User: An arginine on a strand of human Norrin sits between two acidic side chains of my antibody Fv. Here are the sequences.

Norrin: KTDSSFIMDSDPRRCMRHHYVDSISHPLYKCSSKMVLLARCEGHCSQASRSEPLVSFSTVLKQPFRSSCHCCRPQTSKLKALRLRCSGGMRLTATYRYILSCHCEECNS

Starting design: VH: EVQLVQSGAEVKKPGESLKISCKGSGYTFTDATIGWVRQMPGKGLEWMGDINPRFSVIYYSEKFKVQVTISADKSISTAYLQWSSLKASDTAMYYCARKLELGPPALDYWGQGTLVTVSS VL: DIVMTQTPLSLSVTPGQPASISCRSSQSVVDDDGENLLHWYLQKPGQSPQLLIYEASKRAEGVPDRFSGSGSGTDFTLKISRVEAEDVGVYYCMQSLELPVTFGQGTKVEIK

Predicted starting complex, target first:
């Protein structure tokens, strides 16, 4: 057993939900943009690359091992209304997605 | 002058398909979303989903997401609600209603309703 | 989902008397500008719902001034100052802050 307990800090970079501020505007109507606190999924999916031997009855193996990788992606979210202020005292309602949780999943899904 | 006119009442058997329509007039169709609302006999109102015909963006209630398909044809100012296989539990009144993009986020005009009856 | 709870579910009113209907949401329905995305509808017998009040307190076009809405956050009230025969039907509150859009159970108003 190698001293793997020495490596304690991989968790700070793991797949997690992070908040950030972004500007939302409407592509067609001339309305004031709005700065909104949003969430995104960022981080490492801490998963060793795993290769499994393949058994083949062919004389040539092109892929002797099977590998997998994972990506940090949204798991749950809510759809919320955002109001933008437009000319004439009018208001425009947009729908945006607010991420609630993140998880690791296979990248090619 | 704003009107949402729905297709007529339907009597169907379980397993049959159905597509009902909602035609908007008196306003620019692409300026509003069209939502679909179900009212089961003697019951309240349930939002099923809506479509923004300008961007072809569709949102479904999770309850209805697998059960129905919402679509629109903006060239004829018409939204659709569609079942591939009706069940007796789909018997209900179905309303379409509009929400202007630029304006209050309320359903300001409603269609007259389409009664769908599914029985063997 | 935001649950909308109306009370009472049924109301019998003498003509000319006031009526009051309460709507409570399970979560705040206030948007990022402080506006209450809570709306009231009336469904008269045999008819489609019609918008009465939008954004908690604003009357829709053509709605008589005997209808008024108040409240904020999670607690809302629709008042009819003098009930008339044409006000009979089922009243619904609705929130549009989050999808799915959700309605209250309805309050049936009738004349006694």
């Amino acid at each position: 057993k190698t001293d793997s307990s020495f490596i304690m800090d991989s968790d700070p970079r793991r797949c997690m939900r992070h908040h950030y501020v972004d500007s939302i505007s409407h592509p067609l109507y001339k309305c004031s943009s709005k700065m909104v606190l949003l969430a995104r999924c960022e981080g490492h999916c801490s998963q060793a690359s795993r290769s499994e031997p393949l058994v083949s009855f062919s004389t040539v193996l092109k892929q002797p091992f099977r590998s997998s990788c994972h990506c940090c992606r949204p798991q749950t979210s809510k759809l919320k209304a955002l109001r933008l202020r437009c000319s004439g005292g009018m208001r425009l309602t947009a729908t945006y997605r607010y991420i609630l949780s993140c998880h690791c999943e296979e990248c090619n899904s | 002058e704003v009107q949402l006119v729905q297709s007529g009442a339907e009597v169907k058997k379980p397993g049959e398909s159905l597509k009902i329509s909602c035609k908007g007039s008196g306003y620019t169709f692409t300026d509003a979303t069209i939502g679909w609302v179900r009212q089961m006999p003697g019951k309240g109102l349930e939002w099923m989903g809506d479509i923004n015909p300008r961007f072809s963006v569709i949102y479904y209630s999770e309850k209805f997401k697998v059960q129905v398909t919402i679509s629109a044809d903006k060239s004829i100012s018409t939204a659709y609600l569609q079942w591939s296989s009706l069940k007796a539990s789909d018997t209900a009144m179905y309303y379409c209603a509009r929400k202007l993009e630029l304006g209050p986020p309320a359903l300001d005009y409603w269609g007259q309703g389409t009664l769908v009856t599914v029985s063997s | 989902d935001i649950v909308m709870t109306q009370t009472p579910l049924s109301l019998s009113v003498t003509p000319g008397q006031p009526a009051s209907i309460s709507c409570r949401s399970s979560q705040s329905v206030v948007d990022d500008d402080g506006e209450n995305l809570l709306h009231w509808y009336l469904q008269k017998p045999g008819q489609s719902p019609q918008l009465l009040i939008y954004e908690a307190s604003k009357r829709a076009e053509g709605v008589p001034d005997r209808f008024s809405g108040s409240g904020s956050g999670t607690d809302f009230t629709l008042k009819i100052s003098r009930v008339e025969a044409e006000d009979v039907g089922v009243y619904y509150c609705m929130q549009s802050l989050e999808l799915p859009v959700t309605f209250g159970q309805g309050t049936k108003v009738e004349i006694k």

Advisor: That arginine is R83, which forms salt bridges with LC D31 and LC E55. HC and LC mark the antibody's heavy and light chains, each numbered sequentially, and unprefixed residues are Norrin's. Every structure and binding outcome here is computed, with nothing measured.

User: Would you expect LC E35D to destabilise the complex?

Advisor: No, the complex is predicted to be stabilised, making this the best design so far. In CDR-L1, the glutamate only grazes R83, whereas aspartate forms salt bridges with R83 and R91. The shorter side chain probably places its charge better, although LC D31 stops packing against R83.

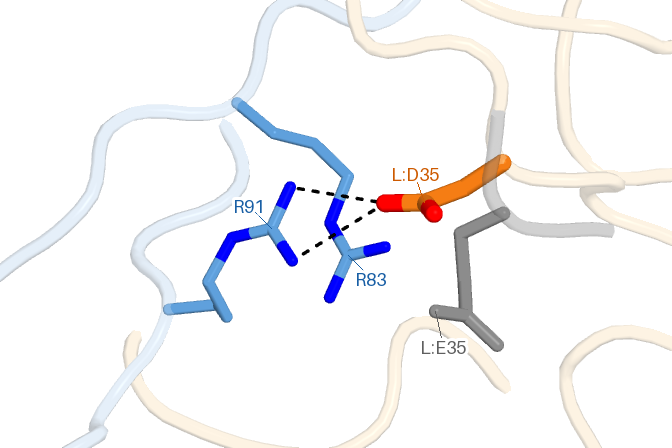
LC E35D beside R83 and R91, with the old side chain gray, the new one orange and Norrin's residues blue. Dashes in these pictures mark polar contacts in a single prediction; some don't hold up in repeat predictions, and the text doesn't count them.

User: Tell me plainly whether HC D31Y + HC E101Y + LC E98L helps or harms binding.

Advisor: It harms predicted binding greatly. Beforehand, HC D31 in CDR-H1 brushes Y29, HC E101 in CDR-H3 hydrogen-bonds to it, and LC E98 in CDR-L3 pairs with K78. Removing acids may suit this basic site poorly, but the new pose is too uncertain to say.

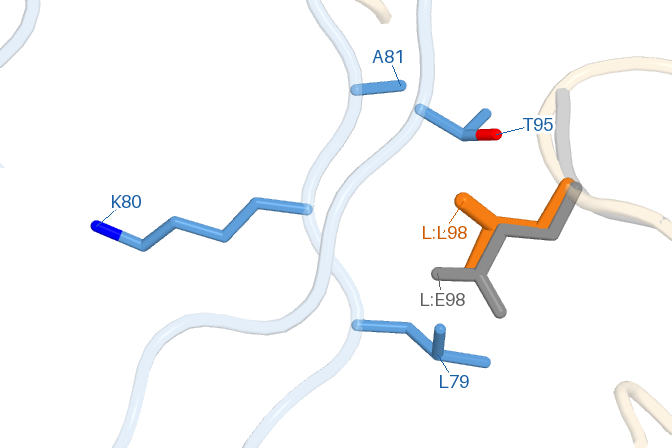
LC E98L near L79, K80, A81 and T95, with the old binder overlaid on the new pose.

User: I only have budget for variants that improve binding. Does HC K99R qualify?

Advisor: It doesn't; predicted binding is flat. The CDR-H3 lysine has no steady contact, while arginine rests against T93 and hydrogen-bonds to its backbone. The added contacts bring no clear benefit, so lysine stays.

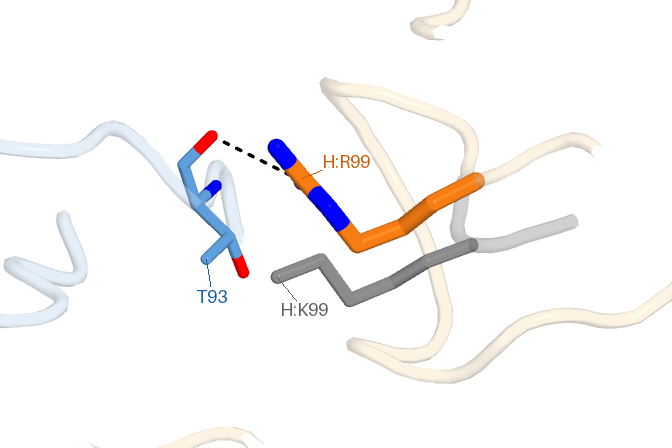
HC K99R beside T93.

User: Is HC D31G + HC K99R + LC L97M stronger or weaker than the best design so far?

Advisor: Slightly stronger in the prediction, and all three substitutions carry forward. The CDR-L3 methionine keeps leucine's backbone hydrogen bond to A81 and adds packing against K80. Arginine meets T93, and glycine, like aspartate, only skims Y29. Arginine alone makes no clear difference, so the gain presumably involves the others.

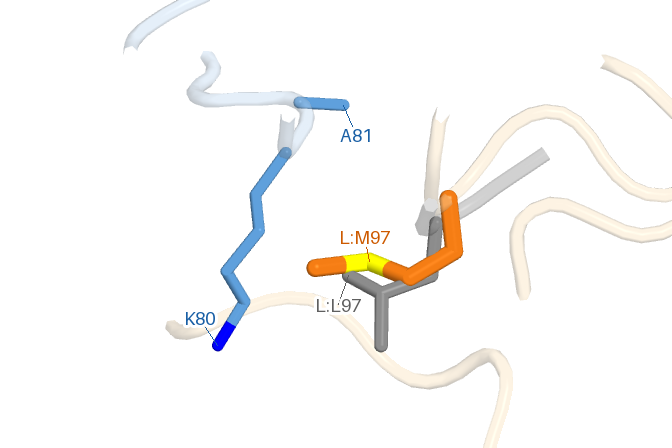
LC L97M beside K80 and A81.

User: Is this binder improved by HC G31F + HC E101S + LC L99F?

Advisor: It appears not; predicted binding worsens sharply, with no reliable pose. The design replaces the glutamate bonded to Y29 and a CDR-L3 leucine lying against L79 and T95. The phenylalanines may crowd the interface, but the effects can't be separated.

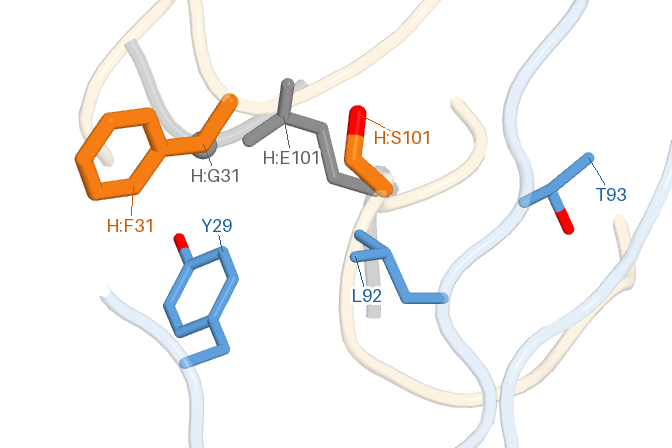
HC E101S + HC G31F near Y29, L92 and T93.

User: Would you expect HC E101L to destabilise the complex?

Advisor: Yes, the modelled complex is likely destabilised. Leucine keeps the backbone hydrogen bond to T93 but loses glutamate's packing and hydrogen bond with Y29, and HC R54 loses its bond to Y29 too. That may be the cost in this background.

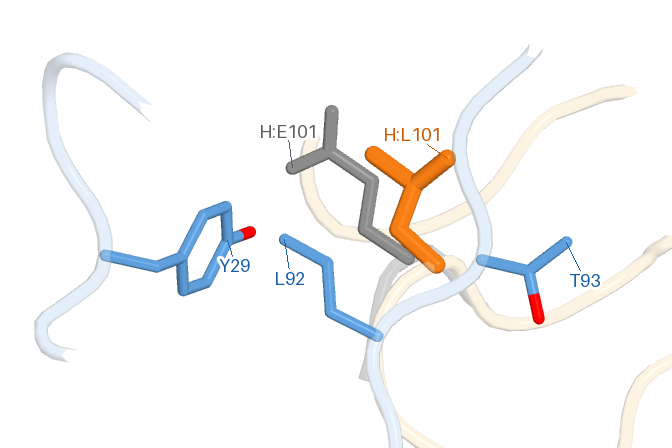
HC E101L with Y29, L92 and T93.

User: Plainly, does HC P105Y help or harm?

Advisor: It harms predicted binding severely. The CDR-H3 proline nestles against R83 and T93, and tyrosine leaves no trustworthy pose. Proline's compact, rigid ring may shape the loop to fit.

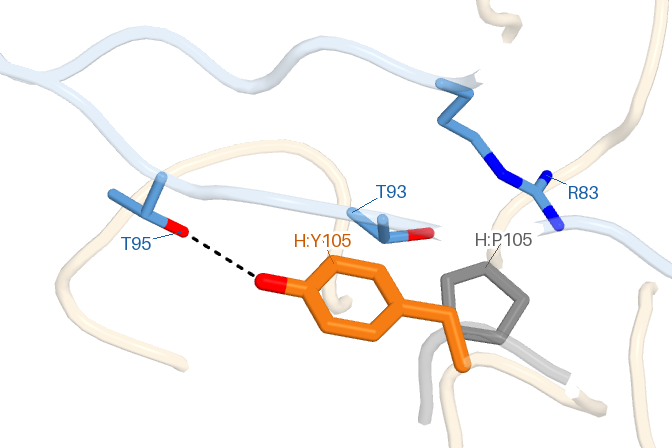
HC P105Y near R83, T93 and T95.

User: Does HC L100Q earn a place in my budget?

Advisor: It doesn't; computed binding is flat. Neither residue makes steady contact from this CDR-H3 position. LC D33 loses its salt bridge to R85 and LC L37 its packing against R83, without evident cost.

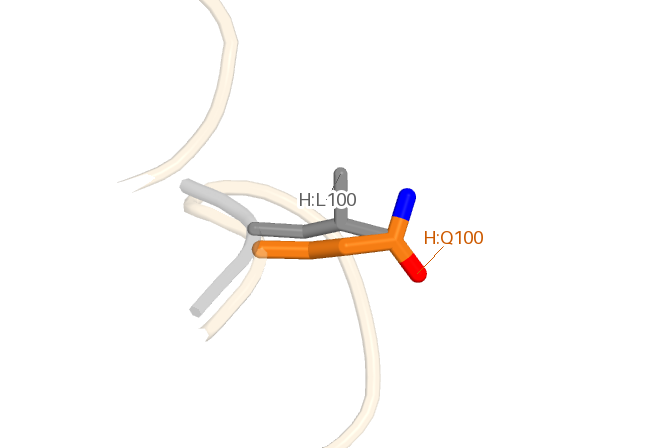
HC L100Q, with no Norrin residue close enough to draw.

User: Which describes HC R99I + HC P105E + LC E55D, a stronger binder or a weaker one?

Advisor: A far weaker one, as predicted, with no dependable pose. The original arginine and proline lie against T93, while that proline and LC E55 in CDR-L2 engage R83. Disturbing this cluster is a plausible cause.

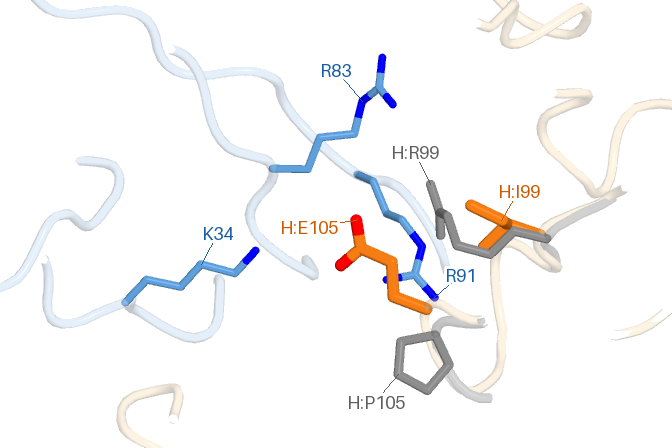
HC P105E + HC R99I near K34, R83 and R91, with the old binder overlaid on the new pose.

User: Is the binder improved by HC Y59N?

Advisor: It appears not; predicted binding hardly changes, so tyrosine stays. Its ring in CDR-H2 covers L79 and T95, whereas asparagine scarcely reaches L79. New packing of HC F55 against P27 and LC E98 against K80 may offset this and the contacts lost at K78 and R83.

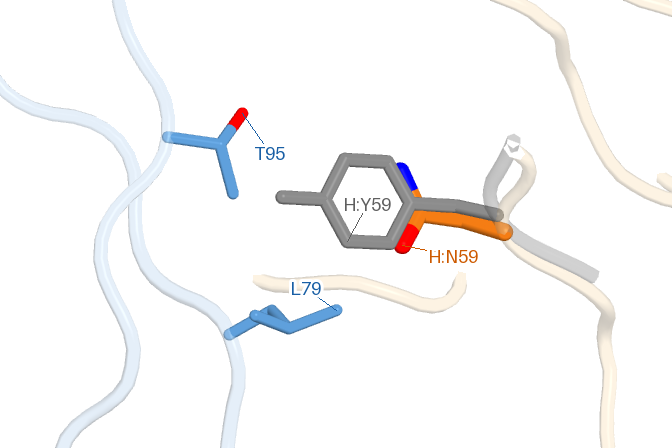
HC Y59N beside L79 and T95.

User: Would HC Y59V + HC L102M + LC E98I destabilise the complex?

Advisor: Yes, that is the prediction. Valine keeps L79 but loses T95, and the CDR-H3 methionine meets the same patch as leucine: Y29, C86, M90 and L92. Isoleucine gives up the K78 salt bridge, a plausible cost that this design doesn't isolate.

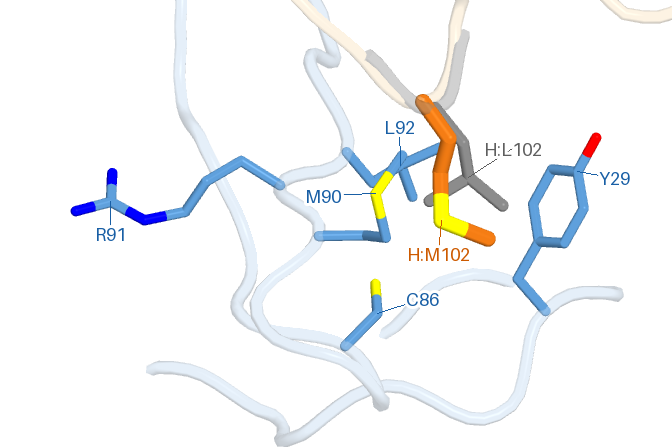
HC L102M among Y29, C86, M90, R91 and L92.

User: Tell me whether HC R99S + HC L102E + LC D33W helps or harms.

Advisor: It harms expected binding badly, and no credible pose emerges. Serine shortens the side chain touching T93, glutamate brings charge to leucine's hydrophobic patch, and tryptophan removes the CDR-L1 acid paired with K34, R85 and R91. Any of these could contribute.

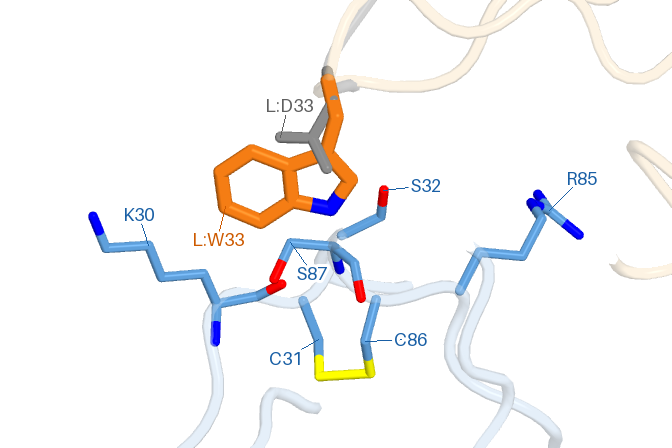
LC D33W near K30, S32, R85 and C86, with the old binder overlaid on the new pose.

User: Does HC V57I + HC E101L + LC V101K qualify for my budget?

Advisor: It qualifies; predicted binding goes up slightly, making this the best design so far. HC L101 again keeps the T93 backbone bond while the hydrogen bonds to Y29 disappear. Since it hurts alone, one or both partners apparently compensate. Neither HC position 57 in CDR-H2 nor LC position 101 in CDR-L3 steadily touches Norrin before or after, so contacts don't explain the gain.

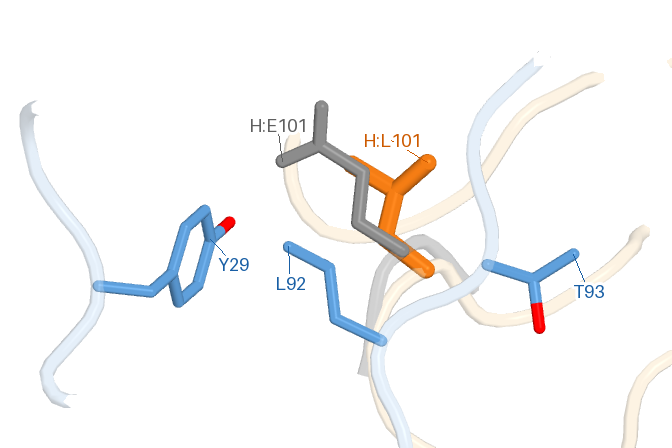
HC E101L beside Y29, L92 and T93.

User: Is LC D33W + LC L37W + LC S96L stronger or weaker than that design?

Advisor: Much weaker by prediction, with an unresolved pose. In CDR-L1, the aspartate pairs with K34 and R91 and the leucine leans on R83, while the CDR-L3 serine grazes A81. Their replacements remove a charge and probably overcrowd the site.

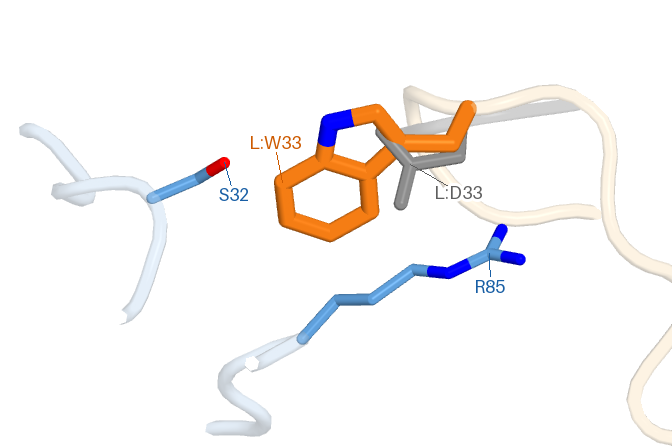
LC D33W near S32 and R85, with the old binder overlaid on the new pose.

User: Is the binder improved by HC R99E + LC D35E + LC M97V?

Advisor: It appears not; computed binding falls steeply, and new contacts can't be assigned. The design reverses the charge beside T93, lengthens the acid bridging R83 and R91, and shortens the side chain against K80. LC D35E undoes an earlier gain, so it probably contributes.

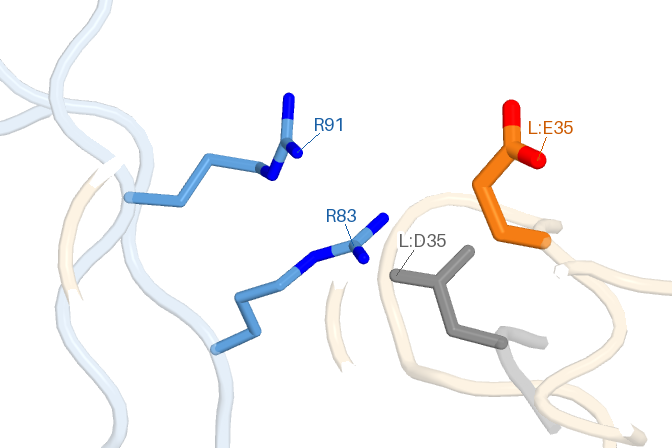
LC D35E with R83 and R91.

User: Would you expect HC A32S + LC S96T + LC M97L to destabilise the complex?

Advisor: No, predicted stability stays about the same, and they aren't kept. The CDR-H1 position still has no steady contact, threonine skims A81 as serine does, and leucine preserves methionine's contacts with K80 and A81. LC D32 loses its packing against K34, apparently tolerably.

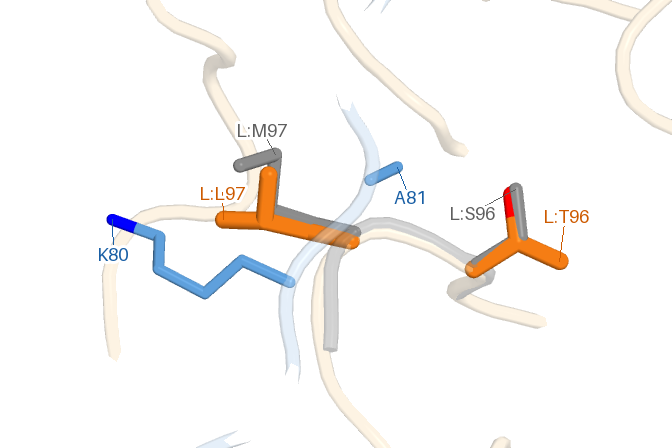
LC M97L + LC S96T beside K80 and A81.

User: Plainly, does HC P105E + LC D32Y + LC M97E help or harm?

Advisor: It harms modelled binding greatly. It removes the proline against R83, the CDR-L1 acid paired with K34 and the methionine against K80. No firm pose shows which matters, but adding acids near basic residues is evidently not enough.

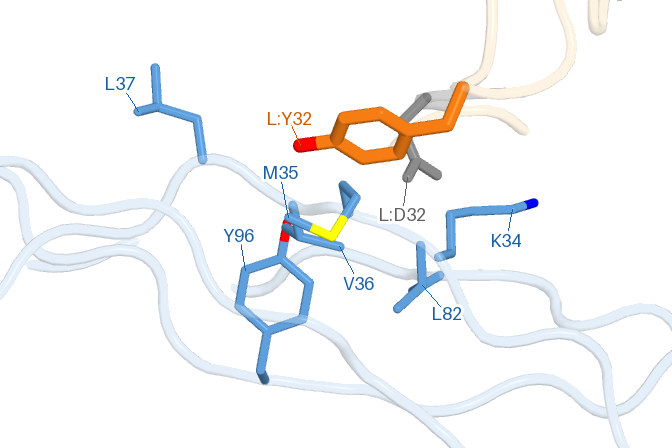
LC D32Y near Norrin's K34, M35, V36, L37, L82 and Y96.

User: Which design is best overall?

Advisor: The one carrying HC D31G + HC V57I + HC K99R + HC E101L + LC E35D + LC L97M + LC V101K. It is predicted to bind far better than the start, with moderate confidence in its interface.

Final design: VH: EVQLVQSGAEVKKPGESLKISCKGSGYTFTGATIGWVRQMPGKGLEWMGDINPRFSIIYYSEKFKVQVTISADKSISTAYLQWSSLKASDTAMYYCARRLLLGPPALDYWGQGTLVTVSS VL: DIVMTQTPLSLSVTPGQPASISCRSSQSVVDDDGDNLLHWYLQKPGQSPQLLIYEASKRAEGVPDRFSGSGSGTDFTLKISRVEAEDVGVYYCMQSMELPKTFGQGTKVEIK

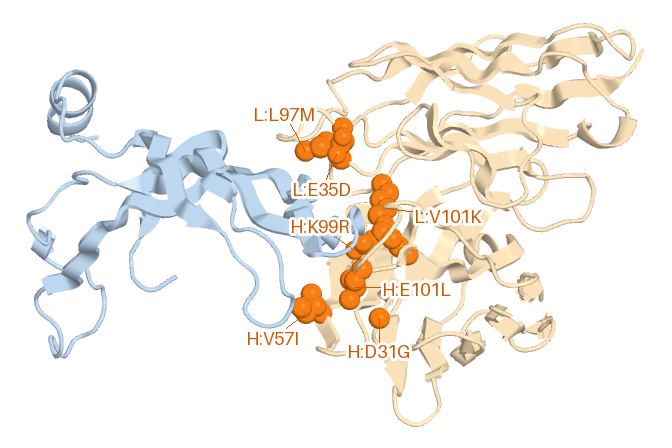
The final complex, with Norrin pale blue, the binder pale orange and side chains that differ from the start as orange spheres.

User: What does Norrin want from a binder?

Advisor: The predictions favor well-placed acids facing its basic residues: LC D35 and LC E55 at R83, LC D33 and LC D35 at R91, LC D32 and LC D33 at K34, and LC E98 at K78. Of these, only the preference for aspartate at LC position 35 is isolated.

They also favor hydrophobic packing, with HC L102 against Y29, C86, M90 and L92, LC L99 against L79, and compact HC P105 against R83. Backbone hydrogen bonds join HC L101 and HC G103 to T93 and R91, and LC M97 and LC L99 to A81 and L79, so both CDR3 loops probably need to keep their shape.

HC Y59 and HC L100 each tolerate a polar replacement. The predictions argue against replacing HC P105 and, from combined substitutions only, against charging HC L102 or trading the LC acids for bulky uncharged side chains.